The target was a DUF6916 domain-containing protein from Hahella: MFTHDQFQSNQDKTFYATYDSSQPPLELTLVEVSDKKELGGGFESFSVIFKAGKDKGLMPQQTCAVKNDNCGAHDIFIVPVAEKDDCYLYESVFSYKVGN

The starting binder was a 119-residue nanobody (VHH): EVQLVESGGGLVKPGGSLRLSCAASGFTLRWDVMAWFRQAPGKEREFVSKIGFSYITKYADSVKGRFTISRDNAKNSLYLQMNSLRAEDTAVYYCARLRDYHSGDEWIWGQGTLVTVSS

The site lay mostly on the target's strands and their adjoining loops, spanning Val31 to Asp35 and parts of Ser47 to Gly53 and Val81 to Glu91. It mixed hydrophobic side chains, such as Ile49 and Leu89, with charged ones, such as Glu32, Lys84 and Asp86. Numbering runs sequentially along each chain and follows no antibody scheme. All structures and binding outcomes here were computed, not measured.

The starting nanobody was the initial baseline, the design a candidate had to beat. It had no reliable bound pose, so its contacts were unknown. The first candidate carried Trp31→Met in CDR1, and the predicted binding verdict was unfavorable. The pose remained uncertain, leaving no structural explanation, and Trp31 stayed.

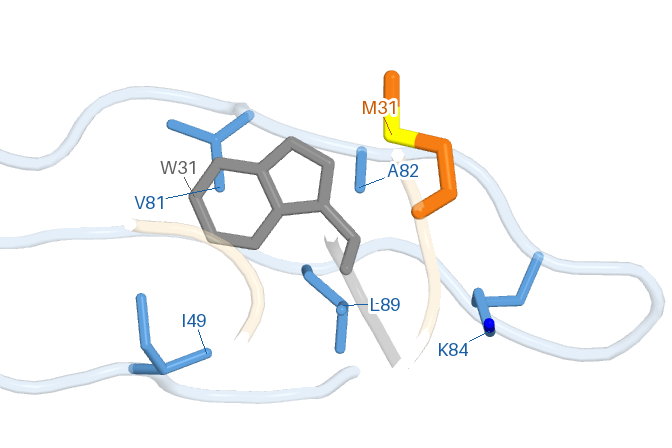
Trp31→Met is shown with the old side chain in gray, the new one in orange, and target Ile49, Val81, Ala82, Lys84 and Leu89 in blue. Dashes in these pictures mark polar contacts in a single prediction; a bond that most other predictions lack is treated as absent in the text.

Gly52→Glu put an acidic side chain on a CDR2 position with no known partners. The mutation weakened predicted affinity for the target. Neither version could be placed with confidence, so the cause was unclear.

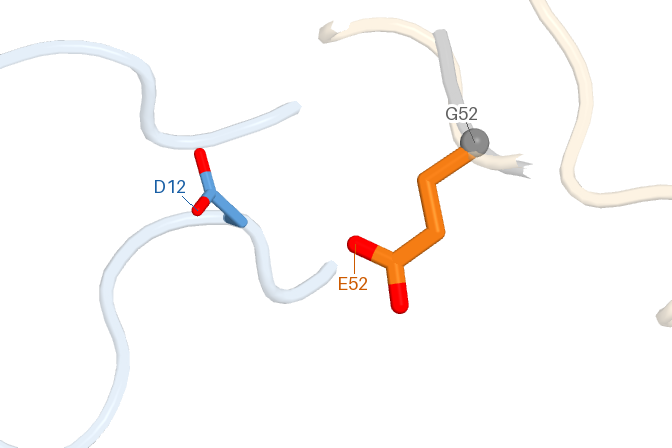
Gly52→Glu is shown with target Asp12, the old binder laid onto the new pose.

Tyr101→Phe removed a hydroxyl from a CDR3 residue whose contacts were also unknown. Carrying it, the modelled complex appeared about as stable as the baseline. It still lacked a dependable pose, and the tyrosine was kept.

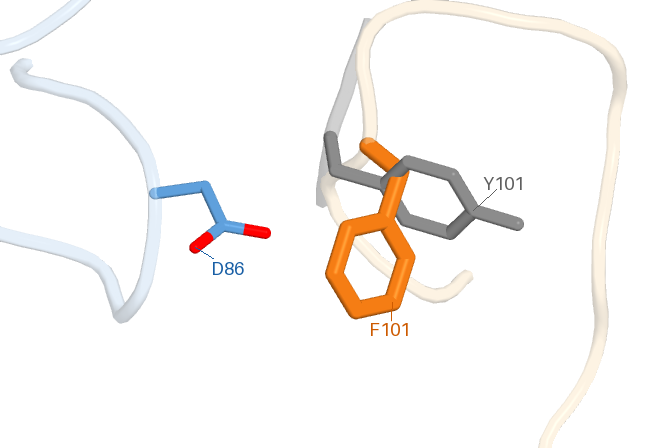
Tyr101→Phe is shown with target Asp86.

Ile56→Phe exchanged a branched CDR2 side chain, again without assigned contacts, for an aromatic ring. Relative to the baseline, it lowered predicted affinity. No trustworthy structure emerged to say why.

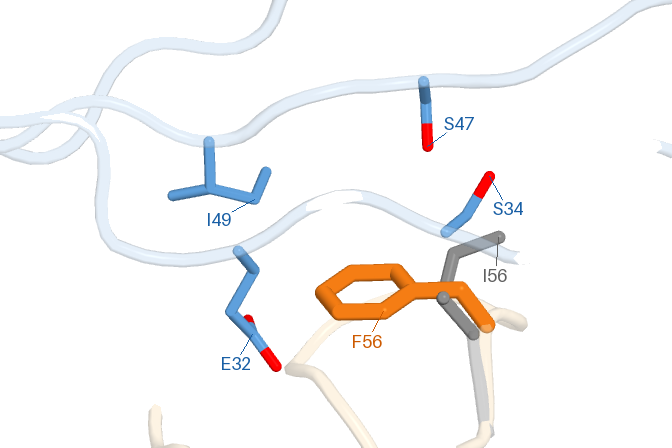
Ile56→Phe is shown with target Glu32, Ser34, Ser47 and Ile49, the old binder laid onto the new pose.

His102→Phe replaced a polar CDR3 ring, its partners unknown, with a nonpolar one. The computed verdict on binding was favorable, and this candidate became the baseline. The nanobody now took a well-defined pose, with Phe102 resting against target Lys51, Gly53, Asp86 and Cys87 and making a backbone hydrogen bond to Asp86. Phenylalanine is easier to bury than histidine, which probably helped it settle onto this patch.

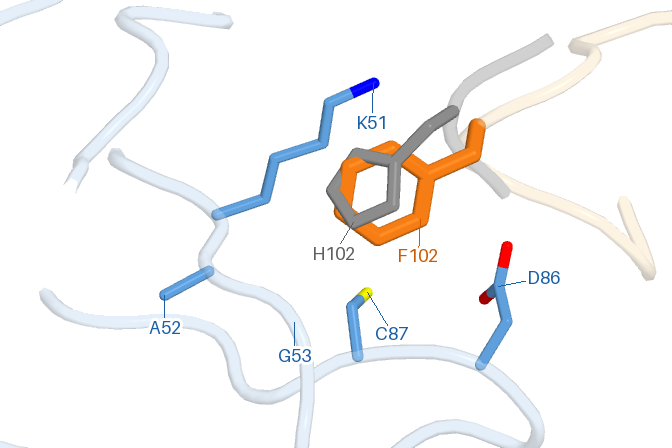
His102→Phe is shown with target Lys51, Ala52, Gly53, Asp86 and Cys87.

Asp32→Gly removed a CDR1 side chain that formed a salt bridge with target Lys84. Predicted affinity weakened sharply, and the pose became uncertain. The loss of the charge pair was a likely cause, perhaps compounded by the flexibility that glycine gives a loop.

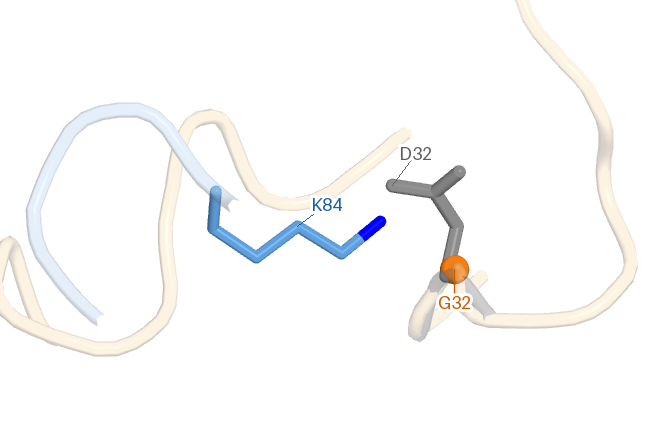
Asp32→Gly is shown with target Lys84, the variant laid onto the earlier design's pose.

Trp31→Leu changed a CDR1 residue that lay against target Ile49, Val81 and Ala82 and made a backbone hydrogen bond to Lys84. With leucine, the modelled complex appeared far less stable than the baseline and had no reliable pose. Leucine is hydrophobic too, so the patch probably called for the breadth of the tryptophan ring.

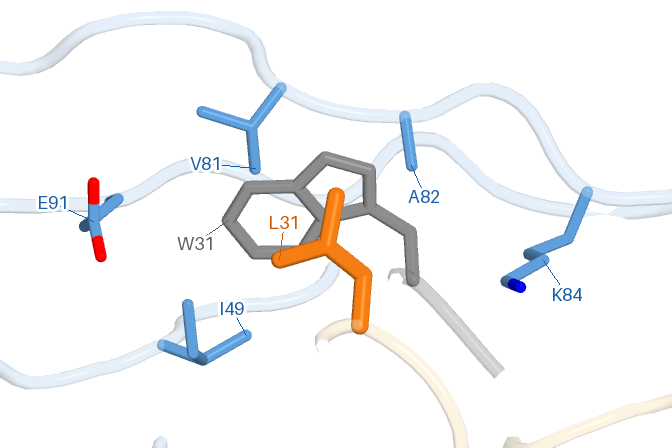
Trp31→Leu is shown with target Ile49, Val81, Ala82, Lys84 and Glu91.

The next candidate paired Trp31→Leu with Ile56→Met. Binder Trp31 covered the hydrophobic patch, whereas Ile56 only grazed target Val33 and Asp35. Against the baseline, the pair greatly lowered predicted affinity, and no clear pose remained. Methionine did not rescue the leucine variant, though its own effect could not be separated.

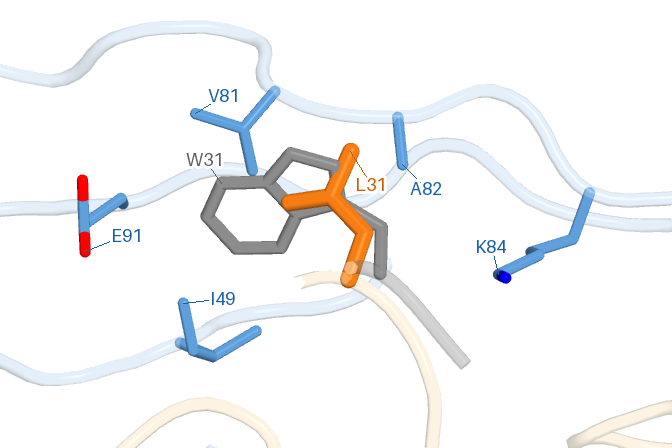
Trp31→Leu, from the pair with Ile56→Met, is shown with target Ile49, Val81, Ala82, Lys84 and Glu91.

Trp31→Leu was also combined with Arg99→Lys, which altered a CDR3 residue salt-bridged to target Asp85. The predicted verdict was strongly unfavorable, with no settled pose. Lysine preserved the positive charge, and losing the binder's tryptophan could have accounted for the result by itself.

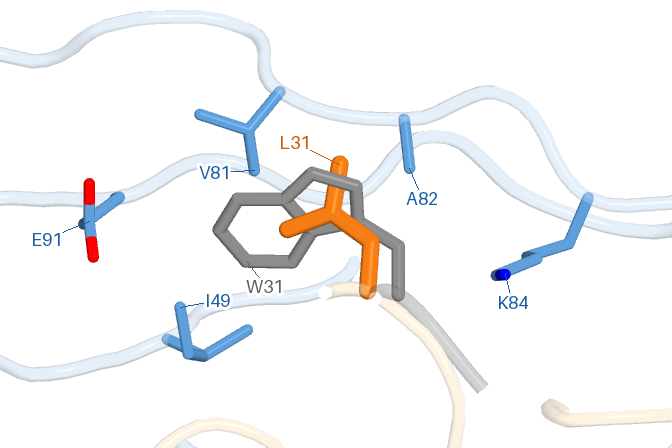
Trp31→Leu, from the pair with Arg99→Lys, is shown with target Ile49, Val81, Ala82, Lys84 and Glu91.

Arg97→Glu reversed the charge of a CDR3 residue that sat close to another positive group, target Lys84. The mutation severely weakened predicted affinity, and the nanobody could no longer be placed reliably. The contacts did not explain this, since an acid should have relieved the repulsion. The arginine may have supported the shape of its own loop.

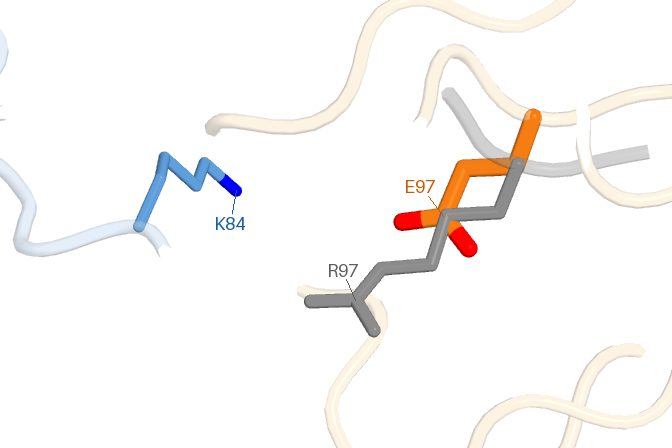
Arg97→Glu is shown with target Lys84.

Trp31→Val and Ser54→Gly shrank two binder side chains at once. Trp31 lay on the patch around target Val81, while Ser54 in CDR2 touched target Ser34 and hydrogen-bonded to Glu32 through both backbone and side chain. Carrying both mutations, the modelled complex appeared much less stable than the baseline, and its pose was unresolved. Lost packing or lost hydrogen bonding could have been responsible.

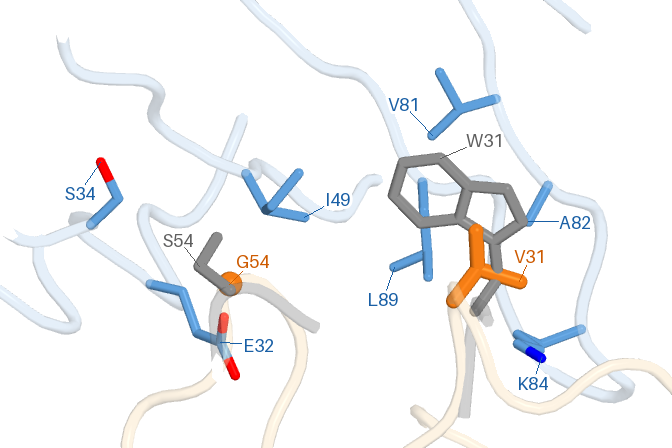
Trp31→Val and Ser54→Gly are shown on the earlier design's pose, with target residues including Glu32, Ser34, Ile49, Val81 and Lys84.

Ile56→Asn was joined with Arg97→Glu. The isoleucine had brushed target Val33 and Asp35, and the arginine had neighbored target Lys84. Compared with the baseline, predicted affinity fell steeply, and there was no convincing pose. The charge reversal had done the same alone, so little could be concluded about asparagine.

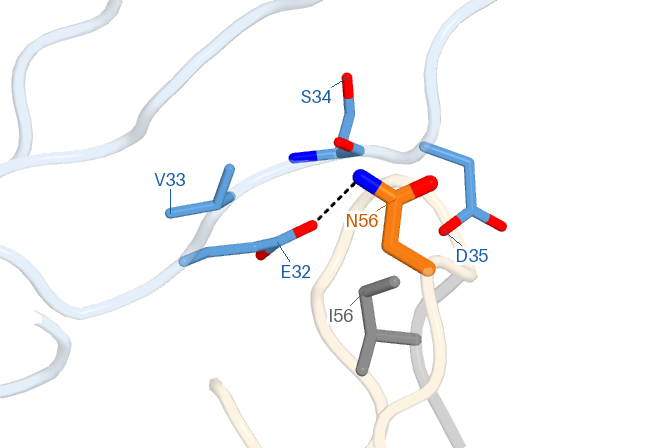
Ile56→Asn is shown with target Glu32, Val33, Ser34 and Asp35.

Another candidate combined Ser54→Leu with Tyr101→Arg. The serine had engaged target Glu32 and Ser34, while the tyrosine leaned on target Lys84 and Cys87 and made backbone hydrogen bonds to Lys51 and Asp86. For this pair, the predicted verdict was favorable, and both mutations entered the baseline.

Leu54 kept the backbone bond to target Glu32 and nestled among Glu32, Ser34, Ser47, Val48 and Ile49. Arg101 traded the tyrosine's contacts for a salt bridge with target Asp86. Elsewhere, binder Phe53 reached target Val31, and binder Ile56 gained a backbone bond to target Glu32 and contact with Ser34, but binder Phe102 lost its packing against target Lys51 and Asp86. A closer CDR2 fit was a plausible reason for the gain, although this candidate alone could not apportion the credit.

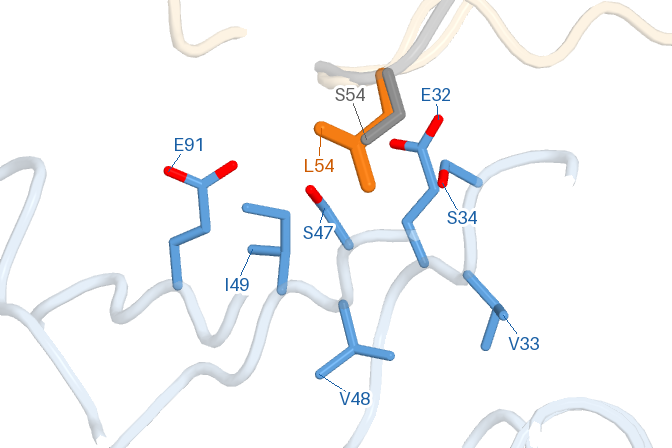
Ser54→Leu is shown with target Glu32, Val33, Ser34, Ser47, Val48, Ile49 and Glu91.

Leu54→Val shortened the side chain that now reached across target Glu32, Ser34 and Ser47 to Ile49. Predicted affinity weakened greatly, and the defined pose was lost. Valine branches nearer the backbone, so it may have crowded its neighbors as serine had not, while also lacking leucine's reach.

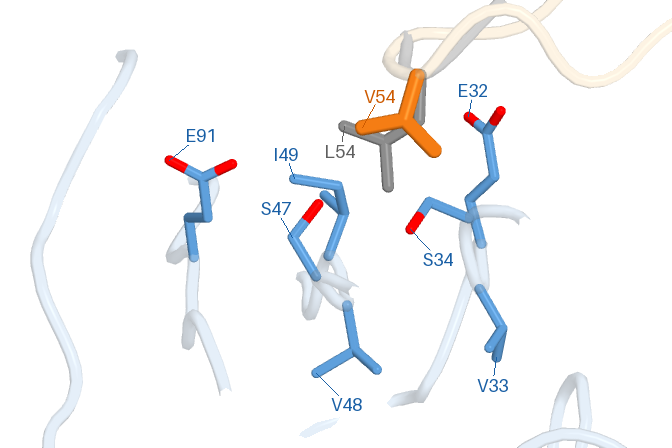
Leu54→Val is shown with target Glu32, Val33, Ser34, Ser47, Val48, Ile49 and Glu91.

Arg101→Tyr put the original residue back in place of the arginine paired with target Asp86. With tyrosine, the modelled complex appeared more stable than the baseline and replaced it. Tyr101 recovered its backbone bonds to target Lys51 and Asp86 and its packing against Lys84 and Cys87. Binder Phe102 regained target Lys51, and binder Tyr55 added a backbone bond to target Glu32.

These gains apparently outweighed several costs. Binder Asp100 lost a salt bridge to target Lys84 and again sat near the like-charged Asp86, while binder Trp31 and Phe53 lost touch with target Leu89 and Val31, respectively. The reversion also isolated Ser54→Leu as beneficial, since it was now the only difference from the earlier His102→Phe baseline.

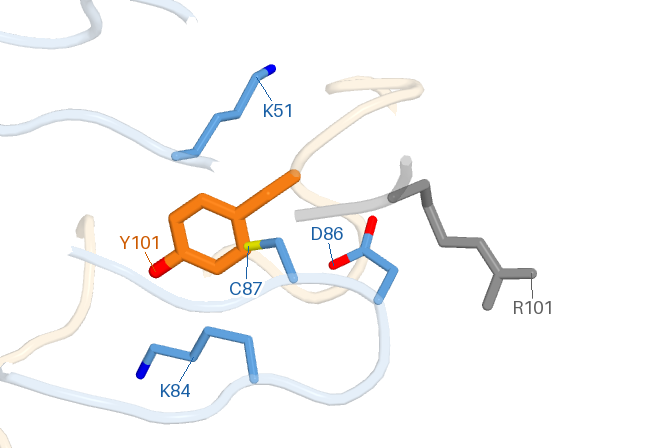
Arg101→Tyr is shown with target Lys51, Lys84, Asp86 and Cys87.

Phe53→Met changed a CDR2 residue that touched target Glu32, Ile49 and Leu89 and made a backbone hydrogen bond to Glu32. It raised predicted affinity above the baseline and was carried forward. Met53 kept the bond and both hydrophobic partners but no longer packed against target Glu32. No added contact explained the gain, though a flexible chain may have fitted more comfortably than a rigid ring.

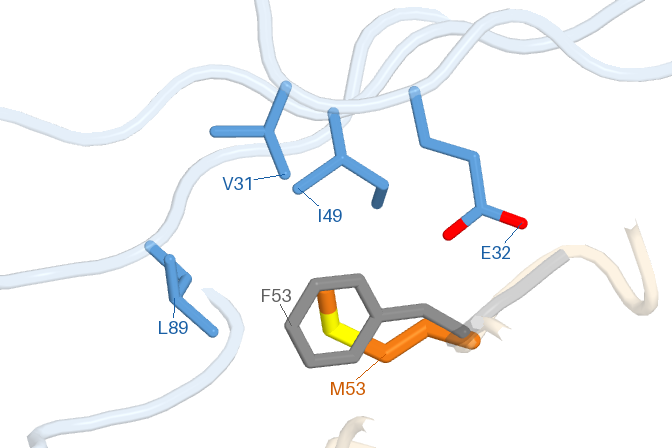
Phe53→Met is shown with target Val31, Glu32, Ile49 and Leu89.

Tyr101→Trp enlarged a residue that now lay against target Lys84, Cys87 and Leu89, with backbone bonds to Lys51 and Asp86. The predicted verdict was neutral, so the baseline stood. Tryptophan made the same contacts, while binder Met53 lost target Leu89. The larger ring seemed to offer no net advantage.

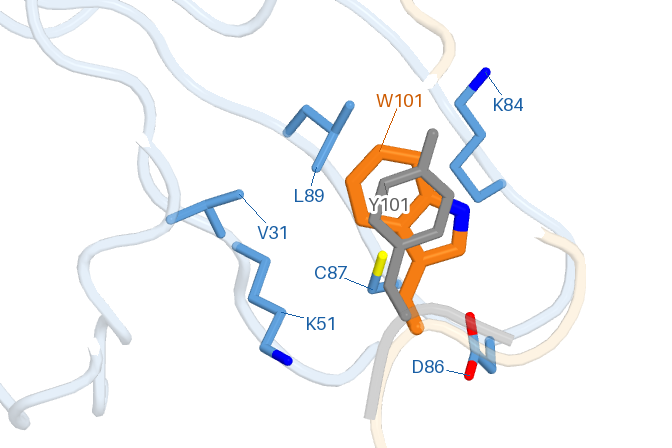
Tyr101→Trp is shown with target Val31, Lys51, Lys84, Asp86, Cys87 and Leu89.

The best design overall carried Phe53→Met, Ser54→Leu and His102→Phe. It had a confidently modelled interface and was predicted to bind far better than the start.

Its sequence was: EVQLVESGGGLVKPGGSLRLSCAASGFTLRWDVMAWFRQAPGKEREFVSKIGMLYITKYADSVKGRFTISRDNAKNSLYLQMNSLRAEDTAVYYCARLRDYFSGDEWIWGQGTLVTVSS

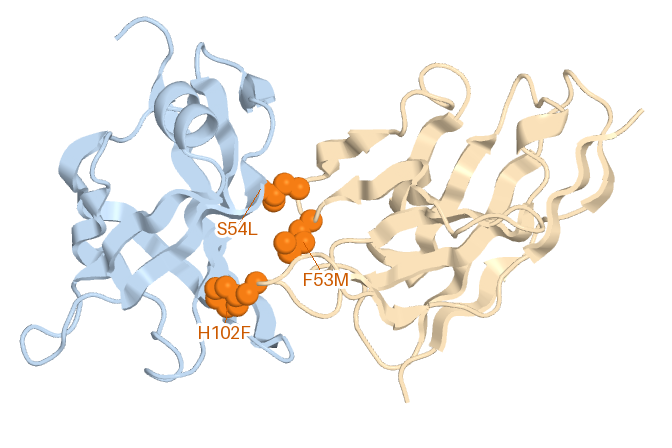
The whole final complex is shown with the target in pale blue, the binder in pale orange, and the side chains that differ from the start as orange spheres.

For this target, the predictions favored a binder that combined hydrophobic packing with backbone hydrogen bonds across all three CDRs. In CDR1, that meant a broad ring at Trp31, over target Ile49, Val81, Ala82 and Glu91, and an acid at Asp32 to pair with target Lys84. In CDR2, where residues 53 to 56 made backbone bonds to target Glu32, it meant a flexible Met53 against target Ile49 and Leu89, and a Leu54 long enough to reach target Ser47 to Ile49. In CDR3, it meant tyrosine or tryptophan at position 101 and phenylalanine at 102, together covering the area around target Lys51, Asp86 and Cys87.

The predictions argued against shrinking binder Trp31, removing the acid at 32 or placing valine at 54 and, on evidence without a reliable pose, against glutamate at 52 or phenylalanine at 56. They also discouraged choosing residues by charge alone: tyrosine outranked a salt-bridging arginine at binder position 101, and binder Arg97 was better kept than made acidic, even beside target Lys84.